Researcher: This site on a heme biosynthesis enzyme from Planctomycetaceae mixes greasy helix surfaces with charged side chains. A binder has to cover the first without stranding the second away from water.

The target is: MSRLEKLKQMLQETPQDSFLRYALALELVKAGETTSGLEALDSLIADDPDYVAAYFQKAQVLAEDEQTVLAREACQAGIVAAKRVGDAHAAGEMTAFLETLED

The starting nanobody, numbered sequentially like the target, is: DVQLVESGGGLVQPGGSLRLSCAASGFTSSLKVMGWFRQAPGKEREFIGAILLEADITFYAVSEWGRFTISRDNSKNTLYLQMNSLRPEDTAVYYCAAAKIPDDLPKRINGYWGQGTLVTVSS

Here is the predicted structure of the unmutated complex.
């Protein structure tokens, strides 16, 4: 059974588990299903706006897909979320990444 | 009941490496996720990363940028944290954690915790 199939099985048991939803999004991107992976990240963010890692991962995926404007927007939203939950380290990491996207 | 025991901490020079171990015992078949946290003096416990045990998928916090690797040995019920390119800022007590519900681990609820192992990065 593939890693993606195992994740889908785990999600059948706990469909709203934010960590599993995040994991599914990453495995979709790794499998080349980038659009589906981004949709999964957007859905996760909509349901769990404080899930900081989802914003940063979205920004990285968008940047690799050469959608730089959208990558910057996702990264900026992630910085706001990180500050909202008090994660100064994540905010700093995303700020550094955002600076690489200005070009 | 689940018990977690960390080992492998110690003093290391900047730029060095350490491998931490976490031995799990007891009713480990119910666990869905295991992971690592750290706590520097005066700070809250920080999530490092985790592994989804059934799917064998590892995930890392935004802040770790590839210096740390999580792995495990299923035959020994042991979780590892390989830490490379260590910096003074990595000085902390490192904790192994596990949970029966995957999302509970990063939320720091309903989990099992080890006693911690101290890592000091100093010249």
């Amino acid at each position: 059974m593939s890693r993606l199939e195992k994740l889908k099985q785990m999600l059948q048991e706990t469909p709203q588990d934010s960590f599993l939803r995040y994991a599914l999004a990453l495995e979709l991107v790794k499998a080349g299903e980038t659009t589906s992976g981004l949709e999964a990240l957007d859905s996760l963010i909509a349901d769990d706006p404080d899930y900081v890692a989802a914003y940063f991962q979205k920004a990285q995926v968008l940047a690799e897909d050469e959608q730089t404007v959208l990558a910057r927007e996702a990264c900026q939203a992630g910085i706001v979320a990180a500050k909202r939950v008090g994660d100064a380290h994540a905010a700093g990491e995303m700020t550094a990444f955002l600076e690489t996207l200005e070009d | 009941d689940v018990q977690l025991v960390e080992s492998g901490g110690g003093l290391v020079q900047p730029g060095g490496s350490l491998r931490l171990s976490c031995a799990a015992s007891g009713f480990t078949s119910s666990l869905k996720v295991m992971g690592w946290f750290r706590q520097a003096p005066g700070k809250e416990r920080e999530f490092i990363g985790a592994i989804l045990l059934e799917a064998d998928i590892t995930f890392y916090a935004v802040s770790e940028w590839g210096r740390f690797t999580i792995s495990r040995d299923n035959s020994k019920n042991t979780l590892y944290l390989q830490m490379n390119s260590l910096r003074p800022e990595d000085t902390a007590v490192y904790y192994c954690a596990a949970a029966k519900i995957p999302d509970d681990l990063p939320k720091r609820i309903n989990g099992y915790w080890g006693q911690g192992t101290l890592v000091t990065v100093s010249s």

Modeller: The structures and binding outcomes here are all predictions, with no measurements behind them.

Researcher: Binder L52 rests on target F19 and L20, and binder T58 grazes target R3. How would a mutant carrying L52Y and T58K fare?

Modeller: Likely far worse than the start, with no reliable pose. Tyrosine may crowd the hydrophobic patch, or lysine may repel target R3.

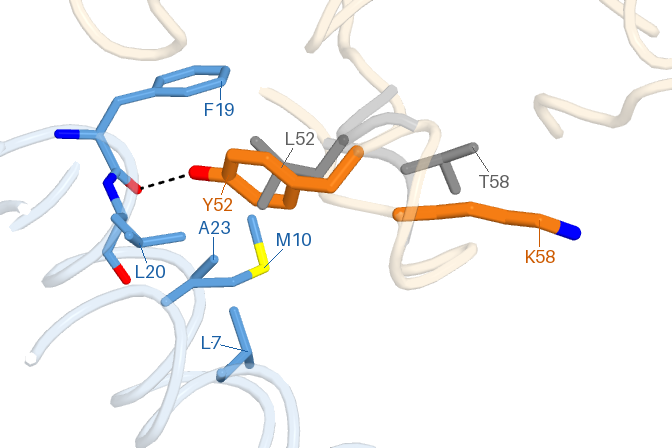
L52Y and T58K near target F19 and L20, with old side chains gray, new ones orange and target residues blue. Here and below, any dashes link polar atoms that lie close in one sampled model; only those that persist from model to model count as bonds in the text.

Researcher: Binder E54 touches target M10. Would you keep E54Y or drop it?

Modeller: Keep it; predicted binding improves. Tyrosine lies against target K6 and M10 and hydrogen-bonds to Q9, so its ring and hydroxyl probably suit this partly polar surface. This becomes the best design so far, the base for further mutations.

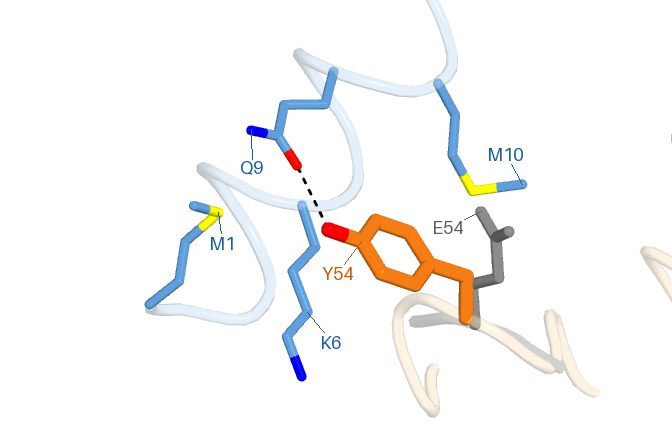
E54Y beside target K6, Q9 and M10.

Researcher: Binder A55 touches target K6, and binder I57 meets target R3, L7 and E27. Does A55V with I57M bind less or more avidly?

Modeller: Less avidly, by prediction. Valine adds target R3 and L7, while methionine trades L7 and E27 for A23. Binder D103 loses its hydrogen bond to the target F19 backbone, which may contribute.

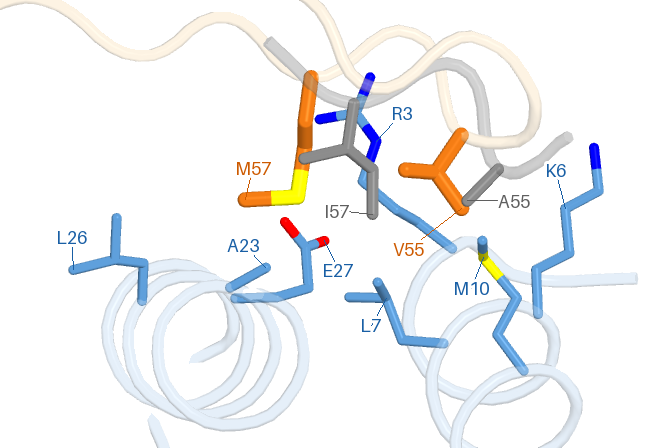
A55V and I57M among target R3, K6, L7 and A23.

Researcher: Binder A50 touches target F19, and binder Y54 meets target K6, Q9 and M10. Would A50T with Y54N be a gain or a loss?

Modeller: A large predicted loss. Threonine still touches target F19, but asparagine keeps only M10. Losing the ring is a plausible cause, though neither mutation is isolated.

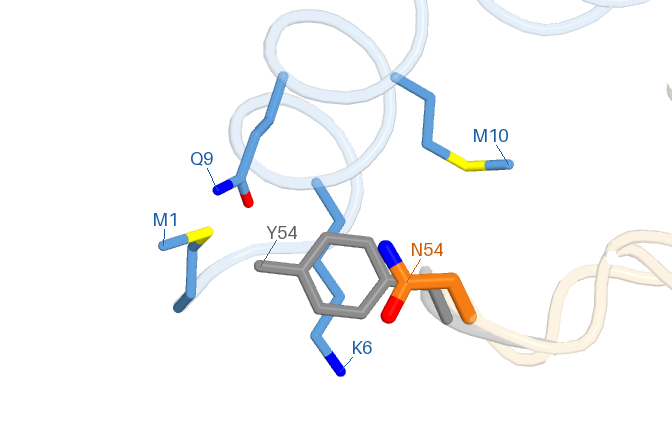
Y54N beside target K6, Q9 and M10.

Researcher: Binder D56 makes a salt bridge and a backbone hydrogen bond with target R3. Does D56L make a weaker binder?

Modeller: Yes, it is predicted to be weaker. Leucine hardly reaches the arginine and cannot pair with its charge, which probably explains the cost.

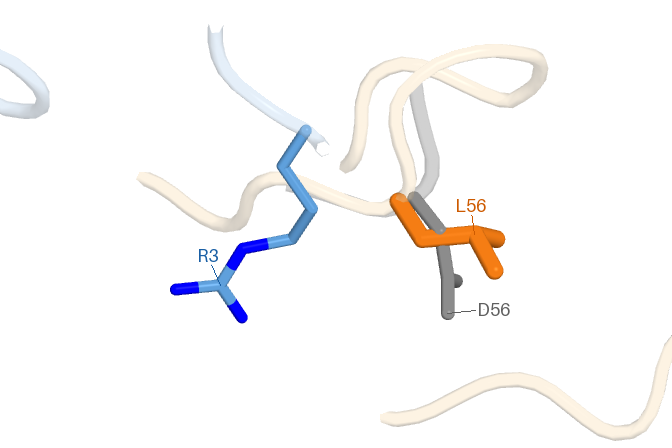
D56L beside target R3.

Researcher: Binder D103 lies along target D17, S18 and F19, with hydrogen bonds to D17 and the F19 backbone. How would D103Y fare alongside Y54H, which replaces the ring on target K6 and M10?

Modeller: Likely far worse than the best design so far. No dependable pose emerges, so contacts cannot apportion the blame.

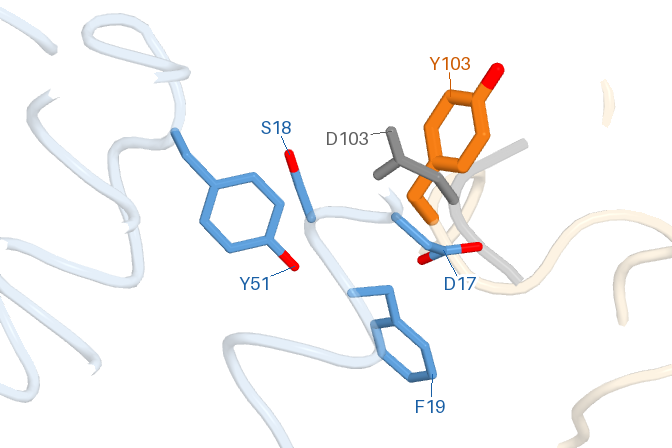
D103Y near target D17, S18 and F19.

Researcher: Binder A55 touches target K6, and binder P106 touches target F19. Would you keep A55W with P106W?

Modeller: Drop it; predicted binding suffers badly, and the placement is uncertain. One or both tryptophans may be too bulky.

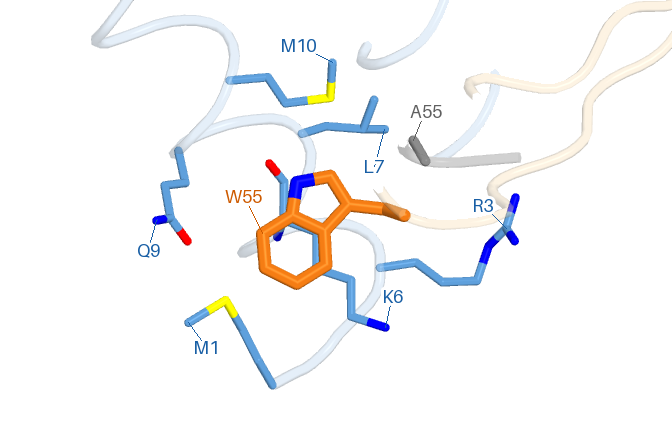
A55W near target R3, K6 and L7.

Researcher: Does A55V alone, at that contact with target K6, bind less or more avidly?

Modeller: Far less avidly in the prediction, with no trustworthy pose. Contacts don't explain why, since this valine is accommodated when paired with I57M.

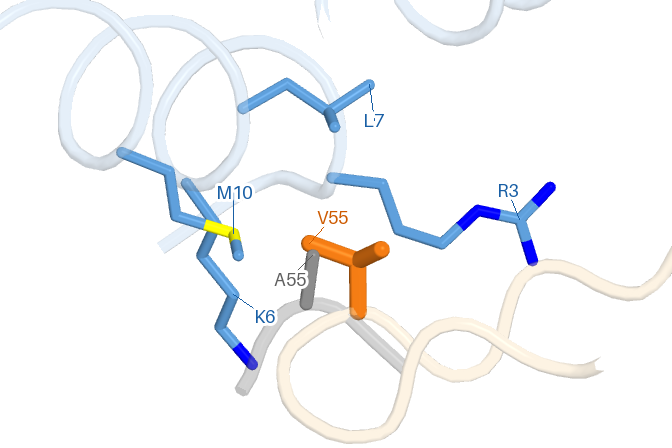
A55V near target R3, K6, L7 and M10.

Researcher: Binder I57 sits against target R3, L7 and E27. Is I57V a gain or a loss?

Modeller: Neither, as modelled. Valine reaches the same residues, suggesting that isoleucine's extra carbon adds little. The design retains I57.

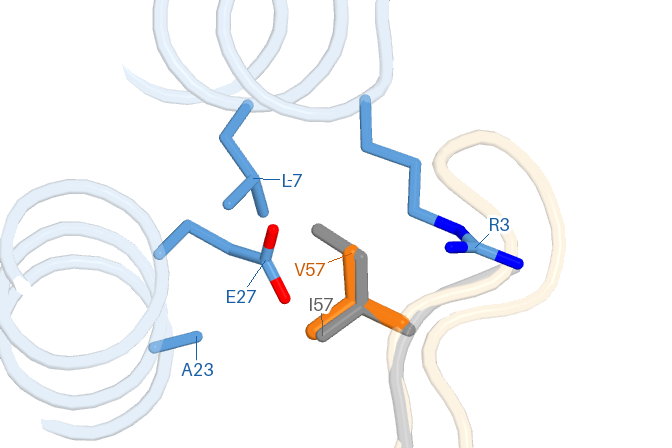
I57V beside target R3, L7 and E27.

Researcher: Binder G111 has no stable target contact, while binder A55 touches target K6. Does A55V with G111A weaken binding?

Modeller: Not weaker, just about equivalent by prediction, so neither is carried forward. Valine contacts target R3, K6 and L7, with a backbone hydrogen bond to R3. G111A apparently offsets the valine's penalty without a steady contact of its own, perhaps by restricting the CDR3 loop.

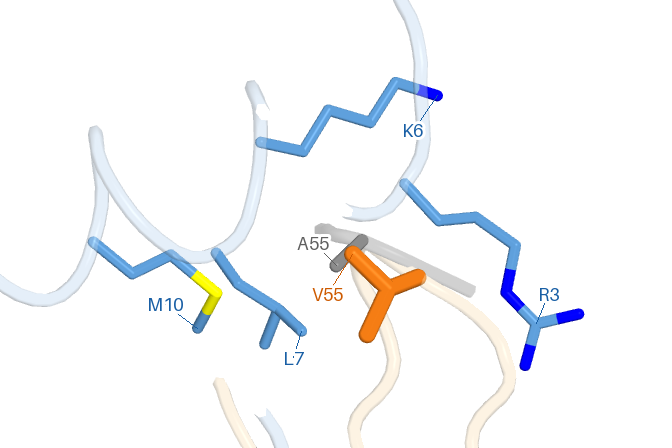
A55V with target R3, K6 and L7.

Researcher: Binder V33 grazes target F19, and binder L52 covers target F19 and L20. How would V33I with L52T fare?

Modeller: Likely far worse. Isoleucine now meets target F19, but threonine leaves F19 and L20 for M10. Both mutants that replace binder L52 do poorly, suggesting leucine fits this patch, although each carries another mutation.

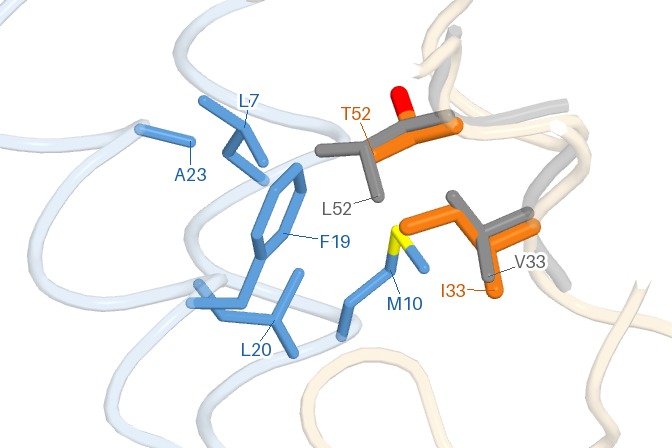
L52T and V33I near target M10, F19 and L20.

Researcher: Binder P102 touches target D17, F19 and L20, and binder D103 hydrogen-bonds to that same stretch. Keep or drop P102R with D103L?

Modeller: Drop it; computed binding falls sharply, leaving no credible pose. Proline's rigidity, aspartate's hydrogen bonding or both may be needed.

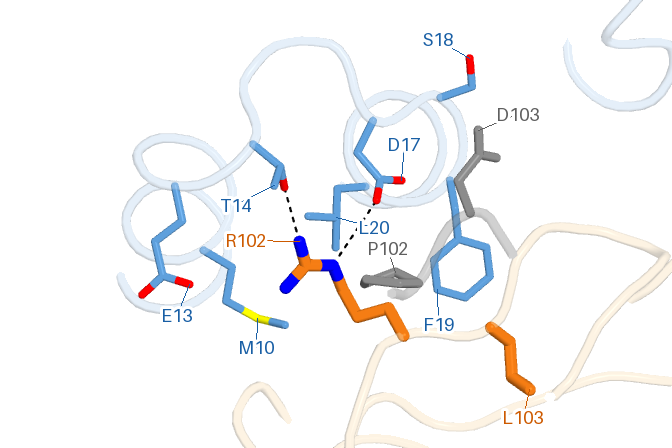
P102R and D103L near target D17, S18, F19 and L20.

Researcher: Binder I57 contacts target R3, L7 and E27, whereas binder R108 has no steady partner on the target. Does I57M with R108Q bind less or more avidly?

Modeller: More avidly, by prediction, making this the best design so far. Methionine keeps target R3 and L7, and glutamine makes no lasting contact. Binder A55 gains target L7 and a backbone hydrogen bond to R3, while binder D103 gains one to the target S18 backbone. The loops may seat better, but neither mutation can take sole credit.

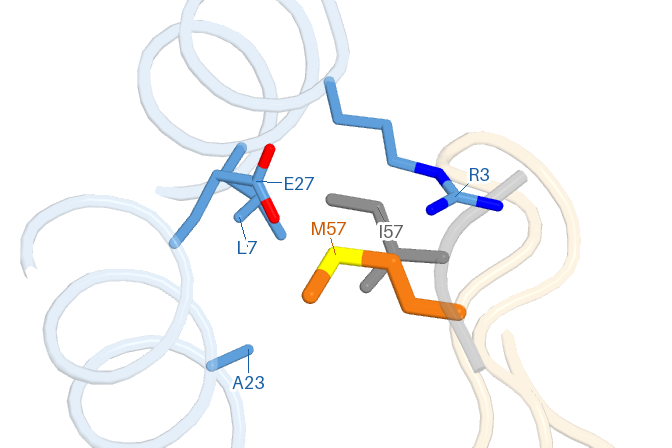
I57M among target R3, L7, A23 and E27.

Researcher: Binder Y54 meets target K6, Q9 and M10, and binder A55 now meets target R3 and L7. Would Y54E with A55V be a gain or a loss?

Modeller: Neither is predicted, so the design stays unchanged. Glutamate keeps only target M10, while valine picks up K6, possibly compensating for the missing ring.

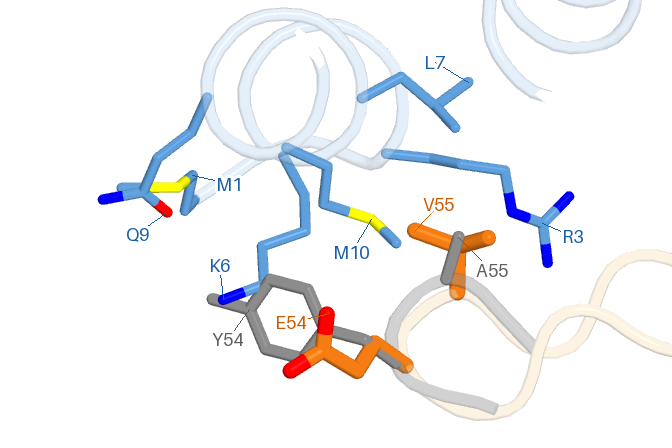
Y54E and A55V near target R3, K6, Q9 and M10.

Researcher: Binder Y54 hydrogen-bonds to target Q9, and binder D103 to the backbone of target S18 and F19. Does Y54W with D103T make a weaker binder?

Modeller: Yes, far weaker as modelled, without a settled pose. Tryptophan lacks the hydroxyl and threonine the carboxylate, so either could disrupt those bonds.

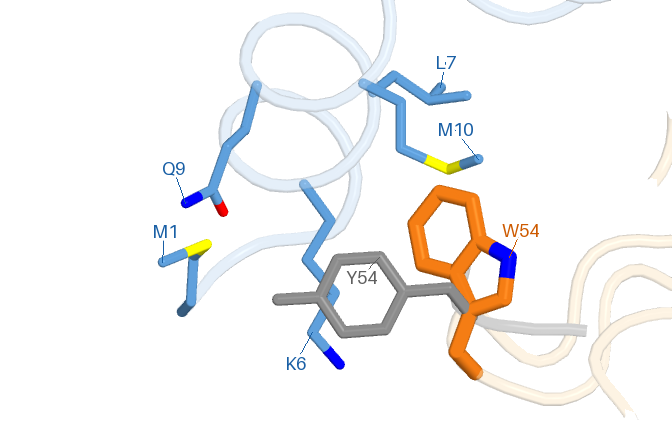
Y54W near target K6, Q9 and M10.

Researcher: Binder K32 touches target M10 and forms a salt bridge with E13. How would K32M fare with D103L, which replaces the aspartate on target D17 to F19?

Modeller: Likely far worse, and no convincing pose appears. Neither new side chain can supply those polar interactions, which may be why.

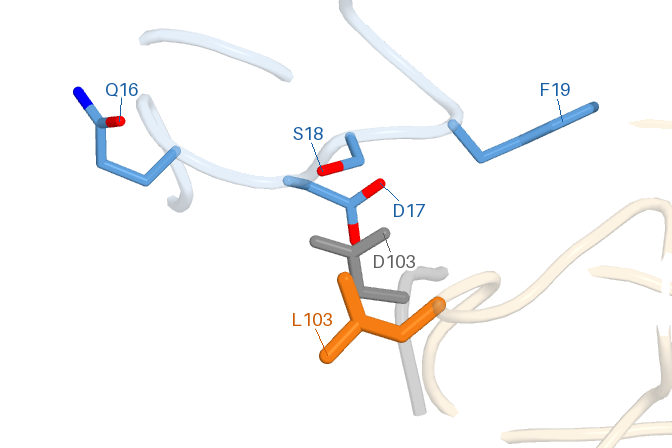
D103L near target D17, S18 and F19.

Researcher: Binder A55 contacts target R3 and L7, and binder P106 rests on target F19. Would you keep A55V with P106M?

Modeller: Keep it; predicted binding improves, giving a new best design so far. Valine adds target K6, methionine holds target F19, and binder V33 now also meets that ring. Fuller burial of target F19 may help, but the mutations aren't separated, and mutants with this valine vary widely.

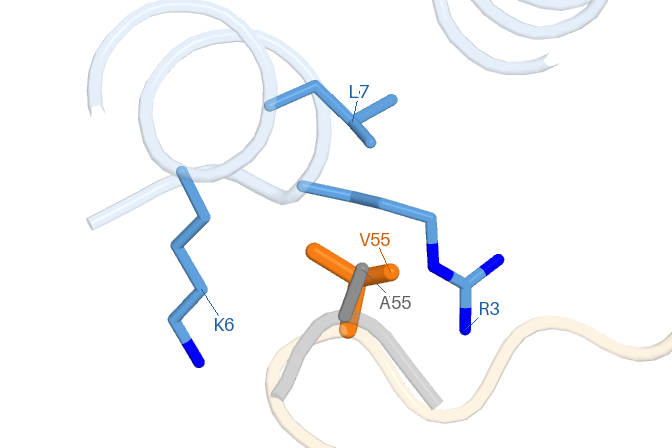
A55V beside target R3, K6 and L7.

Researcher: Binder F59 spans target F19, Y22, A23 and L26. Does F59N bind less or more avidly?

Modeller: Less avidly, the prediction says. Asparagine keeps target F19 and Y22 but loses A23 and L26. A small amide probably covers this hydrophobic face poorly.

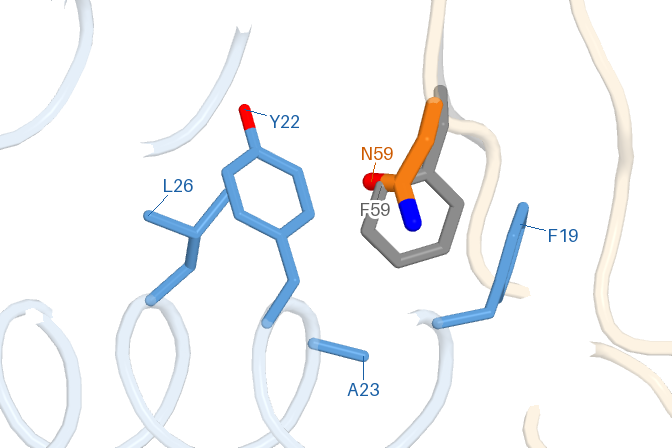
F59N beside target F19, Y22, A23 and L26.

Researcher: Binder V55 nestles against target R3, K6 and L7, with a backbone hydrogen bond to R3. Is V55Y a gain or a loss?

Modeller: A large computed loss. The pose shifts, and tyrosine leaves target R3 and L7 to meet M1, K6 and M10 and hydrogen-bond to Q9. Binder Y54 loses target K6. The ring seems too big for valine's place.

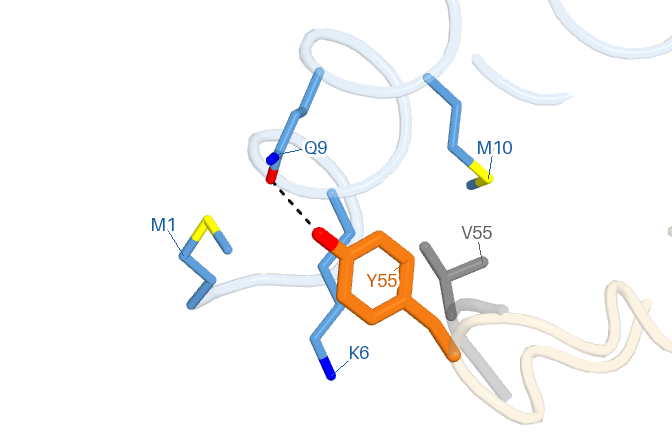
V55Y near target M1, K6, Q9 and M10, with the old binder laid onto the new pose.

Researcher: Which design ranks best overall?

Modeller: The one carrying E54Y, A55V, I57M, P106M and R108Q. It is predicted to bind far better than the start, with a confidently modelled interface.

Its sequence is: DVQLVESGGGLVQPGGSLRLSCAASGFTSSLKVMGWFRQAPGKEREFIGAILLYVDMTFYAVSEWGRFTISRDNSKNTLYLQMNSLRPEDTAVYYCAAAKIPDDLMKQINGYWGQGTLVTVSS

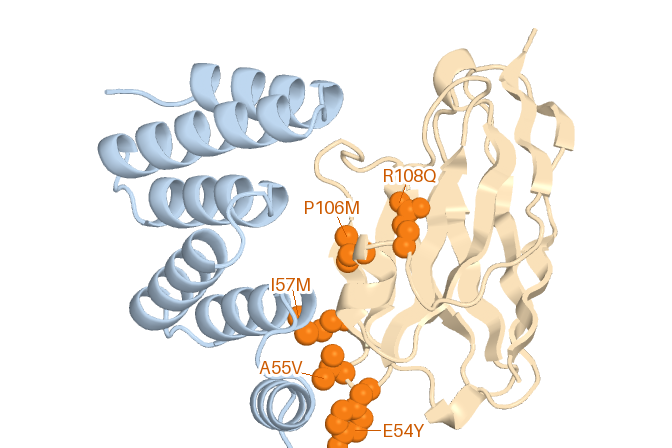
The final complex, with the target pale blue, the binder pale orange and side chains that differ from the start as orange spheres.

Researcher: What does this target want from a binder?

Modeller: The predictions favor hydrophobic cover around target F19 and L20, supplied by binder V33, A50, L52, F59, P102 and M106, with the most direct evidence for the ring at 59. Along the target's first helix, they favor binder tyrosine at 54 and a medium-sized nonpolar residue at 57. Valine at 55 suits only some combinations. Binder V62 and S63 extend the interface toward target F56, H89 and E93, though no mutant tests them.

They also favor retaining the polar partners: binder K32 for target E13, and binder D103 for the backbone of target F19, despite the like charge of target D17 nearby. Evidence for both comes only from paired mutations. Aspartate beats leucine at binder 56, although its salt bridge is absent from the final interface. The changes to avoid are large aromatics at binder 55, small polar residues in place of the hydrophobic cover, and loss of the carboxylate at binder 103.